Client: My target is a (2Fe-2S) ferredoxin domain-containing protein from Rhodopseudomonas, possibly just one domain of it: MLICGKCLSKIDGGKKLKQALKAELKRAAAARGGKRPKLVTTSCLGICPKRAVVTASAGTLAWGEYVLVEDRAAANSASKLLDA

My starting binder is a nanobody (VHH): EVQLQASGGGLVQAGGSLRLSCAASGRTSSYGTMAWFRQAPGKEREFVTAINIYNDGTSYTDSVKGRFTISRDNAKNTVYLEMNSLKPEDTAVYYCATSEHYYYNNPYNEGKYDYWGQGTQVTVSS

Modelled complex:
């Protein structure tokens, strides 16, 4: 799974958001009988929101889809990344 | 956590116009996709239009292109569907929906929308 490093450095609280997303991915993956997938920091994904972090999974990329994670959306974002 | 209230439906004659509104309340998102779907009696719910909240990019199903316009007012957390040149075939319950996904190429998968409004009836008579 990918997370945009430029987005993380731009937003206030990006470290907390990344940790919240990791925790929710672990919880959601365990509920599906799996382990938390590796969250890889990457360069710009071509989408530059001012107040969100761009993330993707292999499933979302297969359809040209991205999950834009705002501060309060880590659990929903984890589910979308896993279920794509 | 997000509640969507669709309104503005009604009865109009063919060739008429209506404007639908979808007001979002609760834990609203500043990003993602908002869409309109519709369901005619005896038919499956189908995609009508979507707007990407990130860049205001729009998509329309072919049967409504040039007649319908989606827009939004971010200050009011409201999305609008301006419907012109209405036809009897446009008769349906119109539903608004929202997702935190950014749908680059494929906004029509209703299974990926998280929150749905209750719908508003549009009836177009000949």
């Amino acid at each position: 799974m990918l997370i945009c490093g430029k987005c993380l450095s731009k937003i206030d609280g990006g470290k907390k958001l990344k940790q919240a997303l990791k925790a929710e991915l672990k919880r959601a993956a365990a509920a599906r009988g799996g382990k938390r997938p590796k969250l890889v920091t990457t360069s710009c994904l071509g989408i530059c929101p001012k107040r969100a972090v761009v993330t993707a999974s292999a499933g979302t990329l297969a359809w040209g889809e991205y999950v834009l994670v705002e501060d309060r959306a880590a659990a929903n974002s984890a589910s979308k990344l896993l279920d794509a | 956590e997000v509640q969507l209230q669709a309104s503005g439906g009604g009865l109009v004659q063919a060739g008429g116009s209506l404007r639908l509104s979808c007001a979002a309340s609760g834990r609203t998102s500043s990003y993602g996709t908002m869409a309109w779907f519709r369901q005619a009696p005896g038919k499956e719910r189908e995609f009508v239009t979507a707007i990407n909240i990130y860049n205001d990019g729009t998509s329309y199903t072919d049967s409504v292109k040039g007649r319908f316009t989606i827009s939004r007012d971010n200050a009011k957390n409201t999305v609008y569907l301006e419907m012109n040149s209405l036809k009897p075939e446009d008769t349906a319950v119109y539903y608004c929906a929202t997702s935190e996904h950014y749908y680059y190429n494929n906004p029509y998968n209703e299974g990926k929308y998280d929150y749905w409004g209750q719908g508003t009836q549009v009836t177009v008579s000949s």

Which site are we discussing?

Consultant: A surface comprising the target's G46–A52 loop, its E65–L68 strand and flanking residues, and helical positions including N76 and K80. Every structure and binding outcome here is computed, with no assay behind it. Numbering is sequential along each chain, not an antibody scheme. Substitutions are always in the binder, and each variant is compared with the baseline, the best design so far.

Client: Estimate whether S30→R, Y104→K and K112→R improve, impair or maintain binding.

Consultant: They likely improve it greatly. The starting design has no reliable pose. Now, in CDR3, K104 and R112 form salt bridges with target E65, and R112 also rests against target W63. In CDR1, R30 hydrogen-bonds through backbone to target E70 and lies against target R51 despite their like charges. Charge pairing plausibly helps, though the credit cannot be divided. This becomes the baseline.

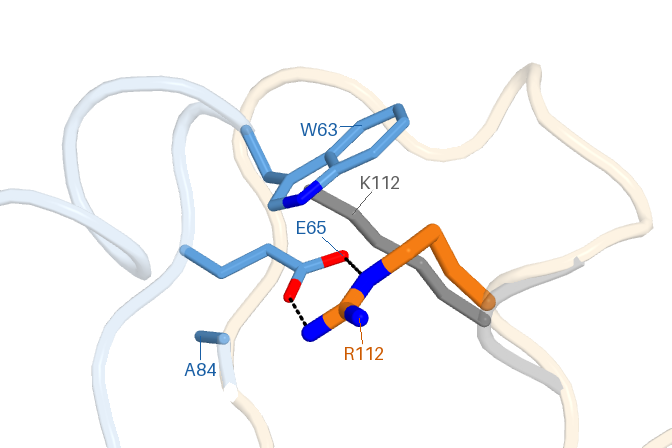
K112→R near target W63, E65 and A84, with the old binder laid onto the new pose; old side chains are gray, new ones orange and target residues blue. Each close-up shows one of several predicted models, with close polar atoms joined by dashes; some don't hold up in repeat predictions, and the text doesn't count them.

Client: Do Y54→Q and K104→R confer improved recognition of the target?

Consultant: No, predicted recognition worsens sharply. In CDR2, Y54 lies against target I47, C48 and P49 and hydrogen-bonds to the C48 backbone; glutamine makes no lasting contact. R104 keeps the charge but loses the salt bridge to target E65, and binder Y31 loses its bond to the target K50 backbone.

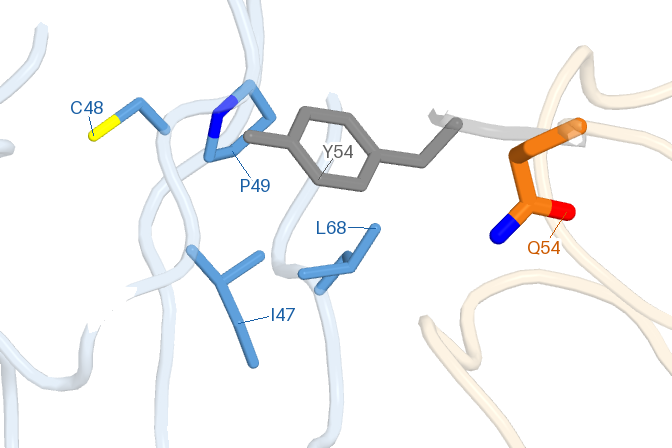
Y54→Q with target I47, C48, P49 and L68.

Client: Would swapping the baseline for the R30→I, Y54→S variant improve our hit?

Consultant: No, it is predicted to be a lateral change. I30 gives up arginine's contacts, and S54 only grazes target I47 and L68. The contacts don't explain why these losses are tolerated. The baseline stays.

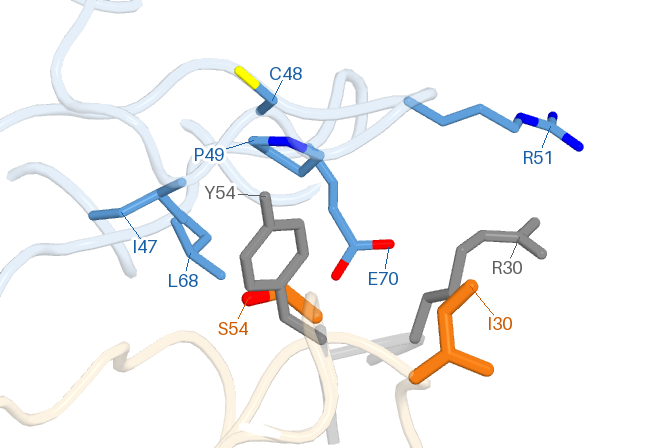
Y54→S and R30→I with target I47, C48, P49, R51 and E70.

Client: Is the Y54→F, Y103→N, N109→H variant an improvement?

Consultant: No, it is a large predicted step backward, with no dependable pose. Position 54 loses its hydroxyl. In CDR3, asparagine replaces a ring that lies against target I47, Y66 and L68, while histidine replaces N109 beside target W63. Any of these could be responsible.

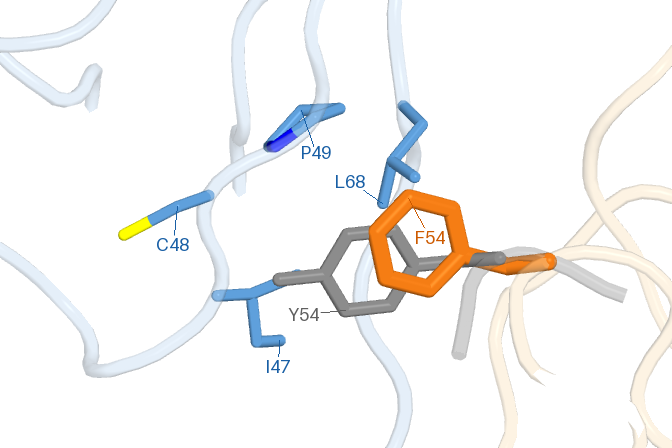
Y54→F with target I47, C48, P49 and L68.

Client: Characterise the binding outcome of S29→D, Y31→R and Y54→W.

Consultant: Heavily impaired binding, in the model. S29 hydrogen-bonds to target E70, whereas aspartate, possibly repelled, makes no stable contact. Y31 nestles against target P49, A52, L68 and E70 and bonds to the backbone of K50 and R51; arginine trades all that for a salt bridge to E70. W54 touches target P49 and L68 but lacks the bond to C48.

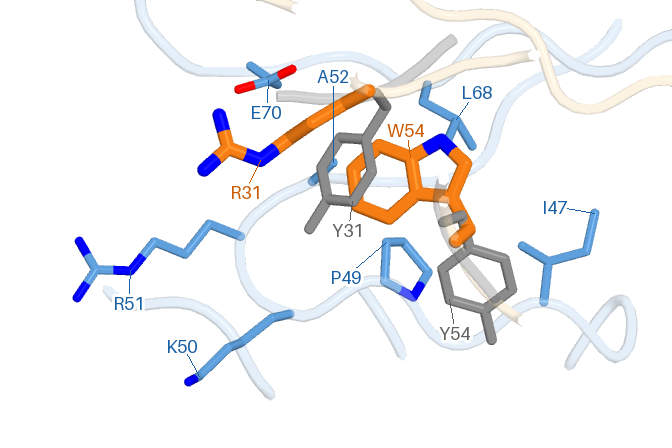
Y54→W and Y31→R with target P49, K50, R51, L68 and E70.

Client: Do H101→L and R112→K render the binder less effective?

Consultant: Yes, it is expected to be far less effective. In CDR3, H101 pairs backbone to backbone with target L68; leucine loses that pairing and sits against target E65 and K80. K112 still bridges to E65 but leaves target W63, perhaps because lysine lacks arginine's broad, flat end. New contacts appear elsewhere, but CDR1 loses several.

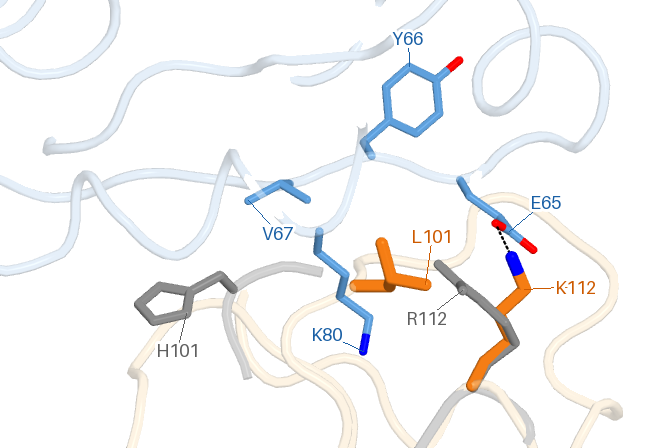
H101→L and R112→K near target E65, Y66, V67 and K80, with the old binder laid onto the new pose.

Client: How would you expect Y31→S and E100→R to affect binding?

Consultant: They likely impair it severely, and no credible pose remains. Serine has a hydroxyl but lacks tyrosine's reach and packing surface. E100, in CDR3, only brushes target K80, but arginine there could introduce repulsion.

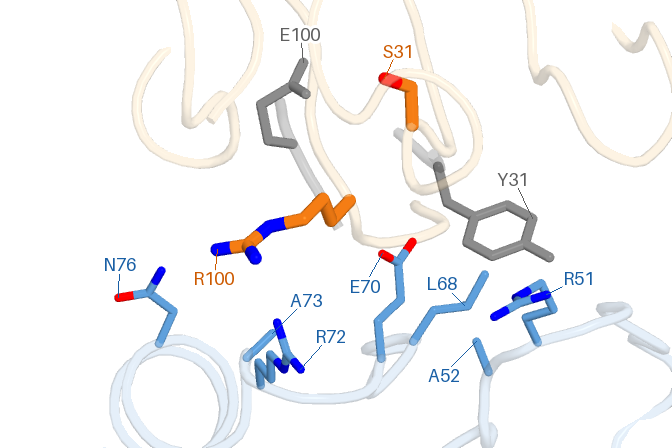
Y31→S and E100→R with target R51, A52, L68, E70 and N76.

Client: Do R27→N and N105→V give better recognition?

Consultant: Yes, predicted recognition improves. Position 27, in CDR1, has no persistent target contact either way. In CDR3, V105 keeps the backbone pairing with target G64 and shifts its packing from G64 to target Y66. Binder N106 also pairs with G64, although S29 loses its bond to target E70. Valine suits extended backbones and aromatic neighbours, which may explain the gain. Both substitutions enter the baseline.

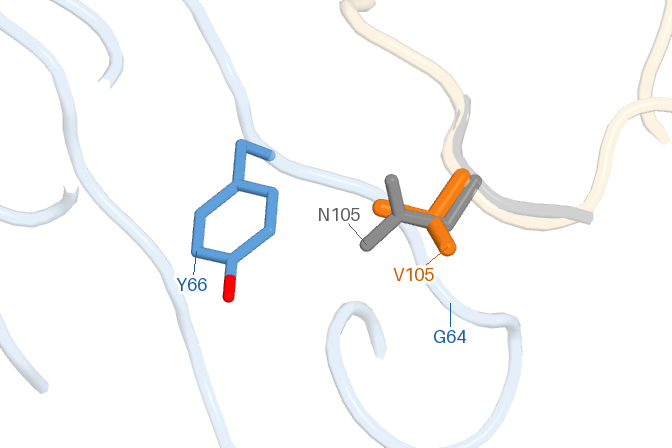
N105→V with target G64 and Y66.

Client: Would moving to the Y54→N, K104→R variant improve our hit?

Consultant: No, the model indicates a major setback. N54 loses hold of the target's I47–P49 stretch. R104 keeps the salt bridge to target E65 this time, but binder N106 comes away from target G64. A new bridge from binder D114 to target K80 evidently does not compensate.

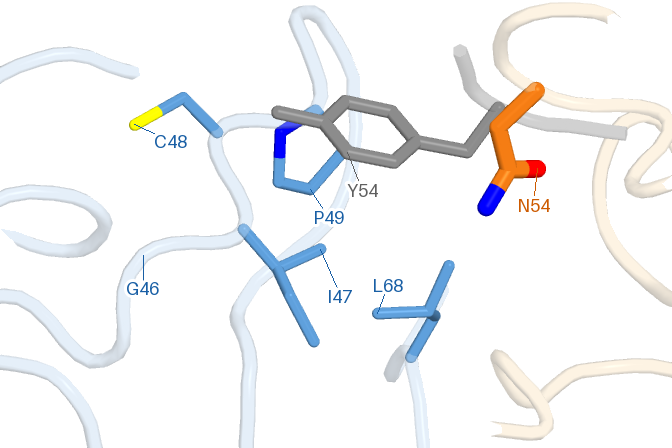
Y54→N with target I47, C48, P49 and L68.

Client: Is the Y102→I, Y103→H variant an improvement over the baseline?

Consultant: Yes, a predicted improvement. In CDR3, I102 touches target E65, V67 and K80, as tyrosine does. H103 likewise preserves the packing on target I47, Y66 and L68 and the backbone pairing with Y66. Binder H101 now reaches target N76, and D114 bridges to target K80, while some contacts go, including N106's bond to target G64. Smaller side chains may let CDR3 settle better, but the contacts leave that open. Both are carried forward.

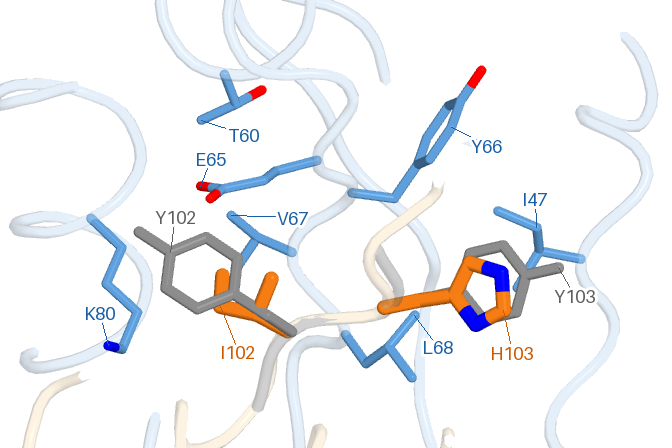
Y103→H and Y102→I with target I47, E65, Y66, V67, L68 and K80.

Client: What is the binding outcome of S29→A and R30→Q?

Consultant: Much weaker predicted binding. Position 29 merely skims target E70 with either residue. Q30 loses the packing on target R51 and the bond to E70, and binder Y31 also leaves R51. Arginine may help seat CDR1, although the earlier variant with I30 holds level without it.

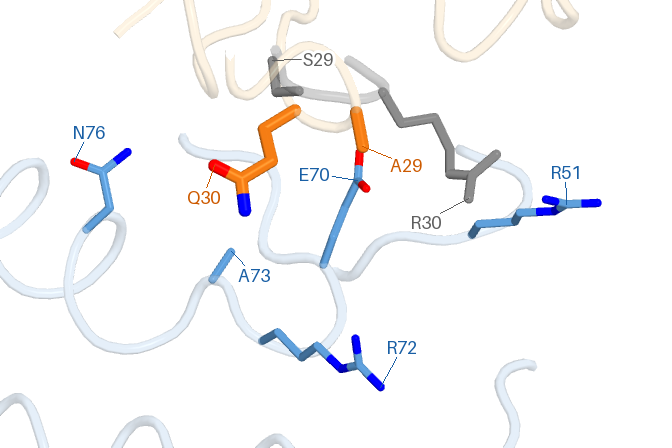
R30→Q and S29→A with target R51, E70 and R72.

Client: Do S29→K and Y54→K make the binder less effective?

Consultant: Yes, far less effective by prediction, with no trustworthy pose. Lysine at 54 would put a charge against the largely nonpolar I47–P49 stretch of the target. That is a plausible cost, but K29 may contribute too.

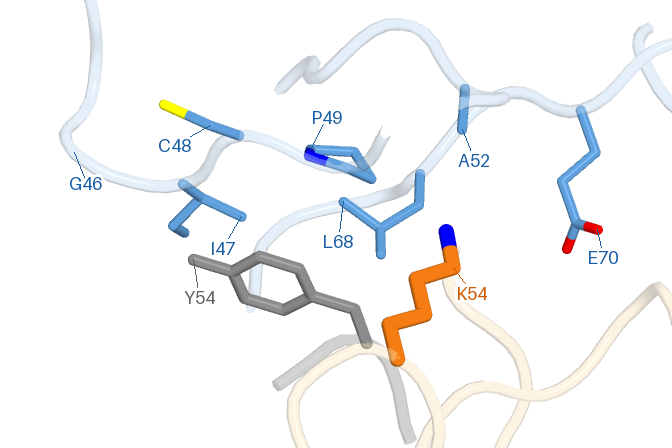
Y54→K near target I47, C48 and P49, with the variant laid onto the earlier design's pose.

Client: Estimate the effect of Y31→F and I102→L on binding.

Consultant: They likely impair it greatly. F31 lacks the hydroxyl, loses the hydrogen bonds to target K50, R51 and E70, and just brushes target L68. L102 slips off target V67 and K80, and binder R30 loses its contacts too. Both substitutions look conservative, so the hydroxyl or the side chain's branching may matter.

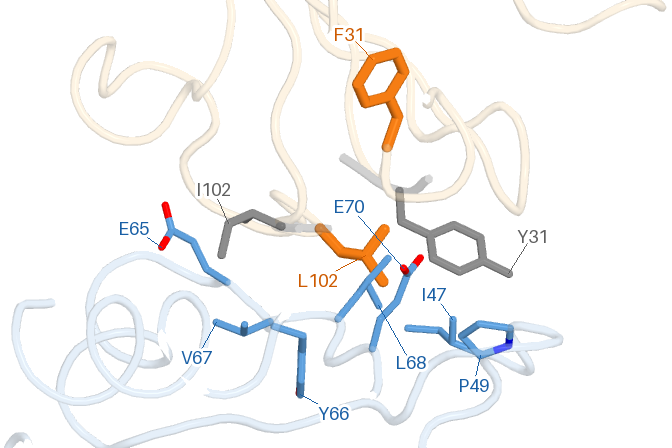
Y31→F and I102→L with target P49, E65, V67, L68 and E70.

Client: Do R30→E and Y31→R improve recognition?

Consultant: No, modelled recognition is far worse. Glutamate might seem a partner for target R51, but it ends up near the like-charged target E70. R31 finds no lasting contact, and binder Y54 loses its hold on target C48.

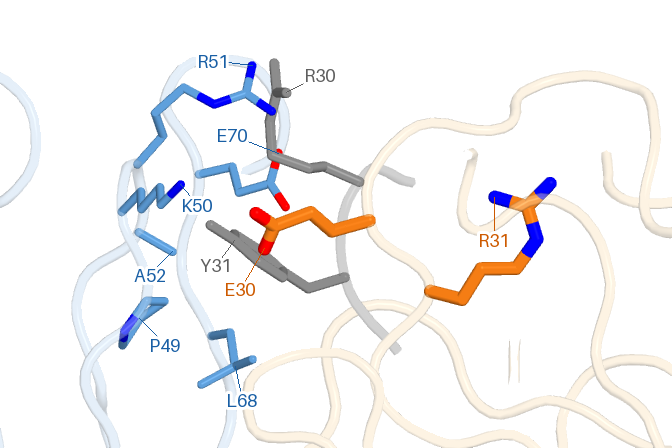
Y31→R and R30→E with target P49, K50, R51 and E70.

Client: Would the Y31→L, N109→S variant improve our hit?

Consultant: No, it is a large predicted setback, without a reliable pose. Leucine offers nonpolar bulk but no side-chain hydrogen bond for the target loop, and serine offers less surface to target W63. Their effects cannot be separated.

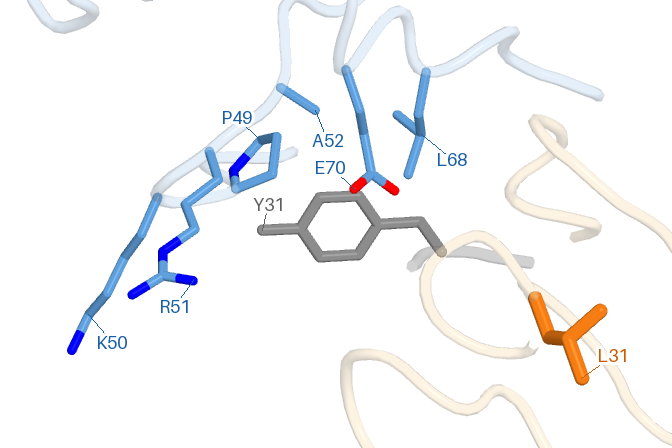
Y31→L with target P49, K50, R51, A52 and L68.

Client: Is the E100→R, H101→Y variant an improvement?

Consultant: No, it is a big step backward in the predictions. R100 loses the backbone-mediated bond to target K80, possibly through charge repulsion. Y101 keeps the pairing with target L68 and touches target A73 and N76, but lacks histidine's bond to target E70. Binder R30 and Y31 lose contacts as well.

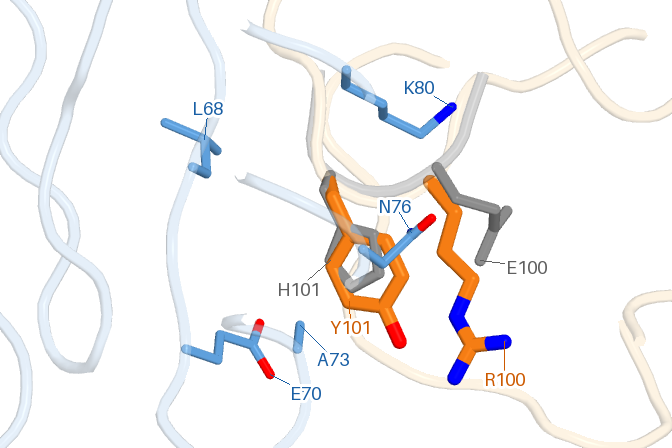
H101→Y and E100→R with target L68, E70, A73, N76 and K80.

Client: Characterise the outcome of R30→L and Y54→D.

Consultant: Strongly impaired predicted binding. L30 holds nothing, D54 retains only target I47, and binder Y31 loses its packing on target P49 and its bonds to target K50 and R51. Unlike the similar I30/S54 pair, this one puts a negative charge by the loop, which might dislodge Y31, though the baselines differ too.

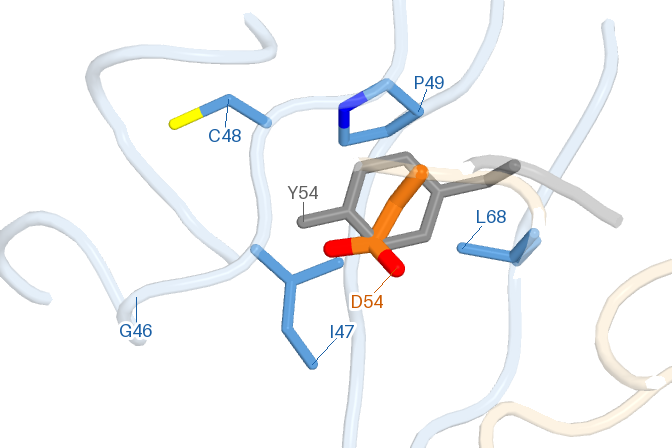
Y54→D with target G46, I47, C48 and P49.

Client: Do Y54→W and R112→Y render the binder less effective?

Consultant: Yes, the model makes it much less effective, with no convincing pose. Tyrosine at 112 cannot form the salt bridge to target E65, and tryptophan may fit the target loop poorly.

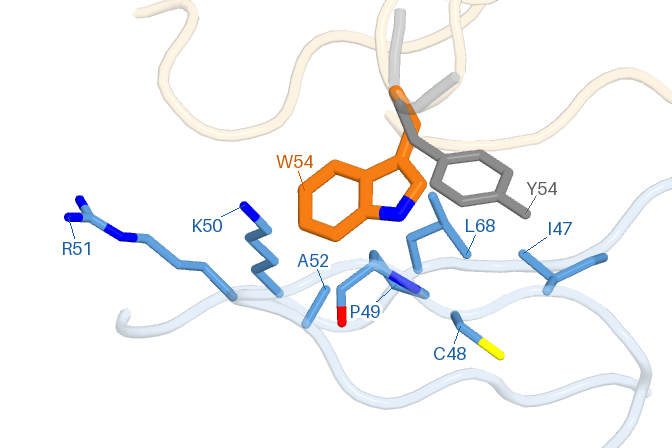
Y54→W near target I47, C48 and P49, with the variant laid onto the earlier design's pose.

Client: Do R30→K and Y31→F improve, impair or maintain binding?

Consultant: They likely impair it severely. K30 keeps the charge but only grazes target E70, and F31 has no stable contact. Both F31 variants lose the target loop, suggesting that tyrosine's hydroxyl helps anchor it.

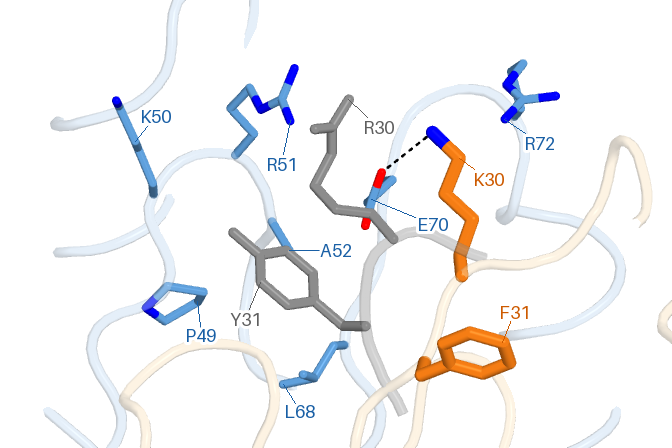
Y31→F and R30→K with target P49, K50, R51, L68 and E70.

Client: Which design is best overall?

Consultant: The one carrying R27→N, S30→R, Y102→I, Y103→H, Y104→K, N105→V and K112→R. It has a confident modelled interface and is predicted to bind far better than the start: EVQLQASGGGLVQAGGSLRLSCAASGNTSRYGTMAWFRQAPGKEREFVTAINIYNDGTSYTDSVKGRFTISRDNAKNTVYLEMNSLKPEDTAVYYCATSEHIHKVNPYNEGRYDYWGQGTQVTVSS

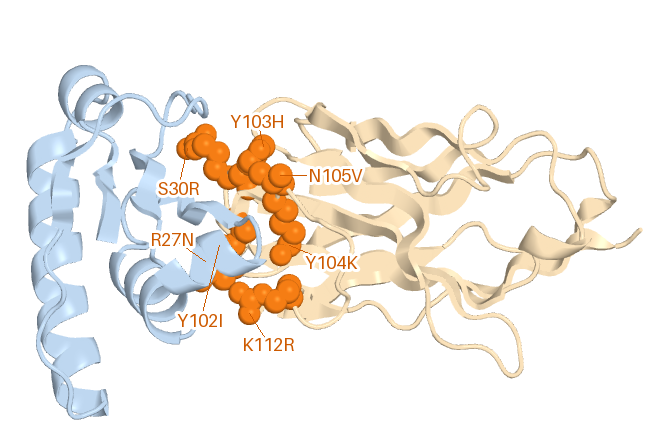
The final complex, with the target pale blue, the binder pale orange and side chains that differ from the start as orange spheres.

Client: What does this target want from a binder?

Consultant: The predictions favor a CDR3 running along the target strand, with binder H101, H103 and V105 pairing backbones with target L68, Y66 and G64. They favor branched nonpolar side chains at binder 102 and 105, and histidines at 101 and 103. Positive K104 and R112 meet target E65, N109 and R112 rest on target W63, and acidic E100 and D114 sit by target K80.

At the target loop, they favor binder Y31 and Y54, each combining ring packing with hydrogen bonding to backbone, with R30 alongside. Every variant replacing Y31 fares far worse, while 30 and 54 tolerate only the isoleucine–serine pair among the later replacements.

They argue against removing Y31's hydroxyl, placing charge at 54, putting acid near target E70 or arginine at 100, and assuming similar residues are interchangeable. Since every variant combines substitutions, each preference remains an inference.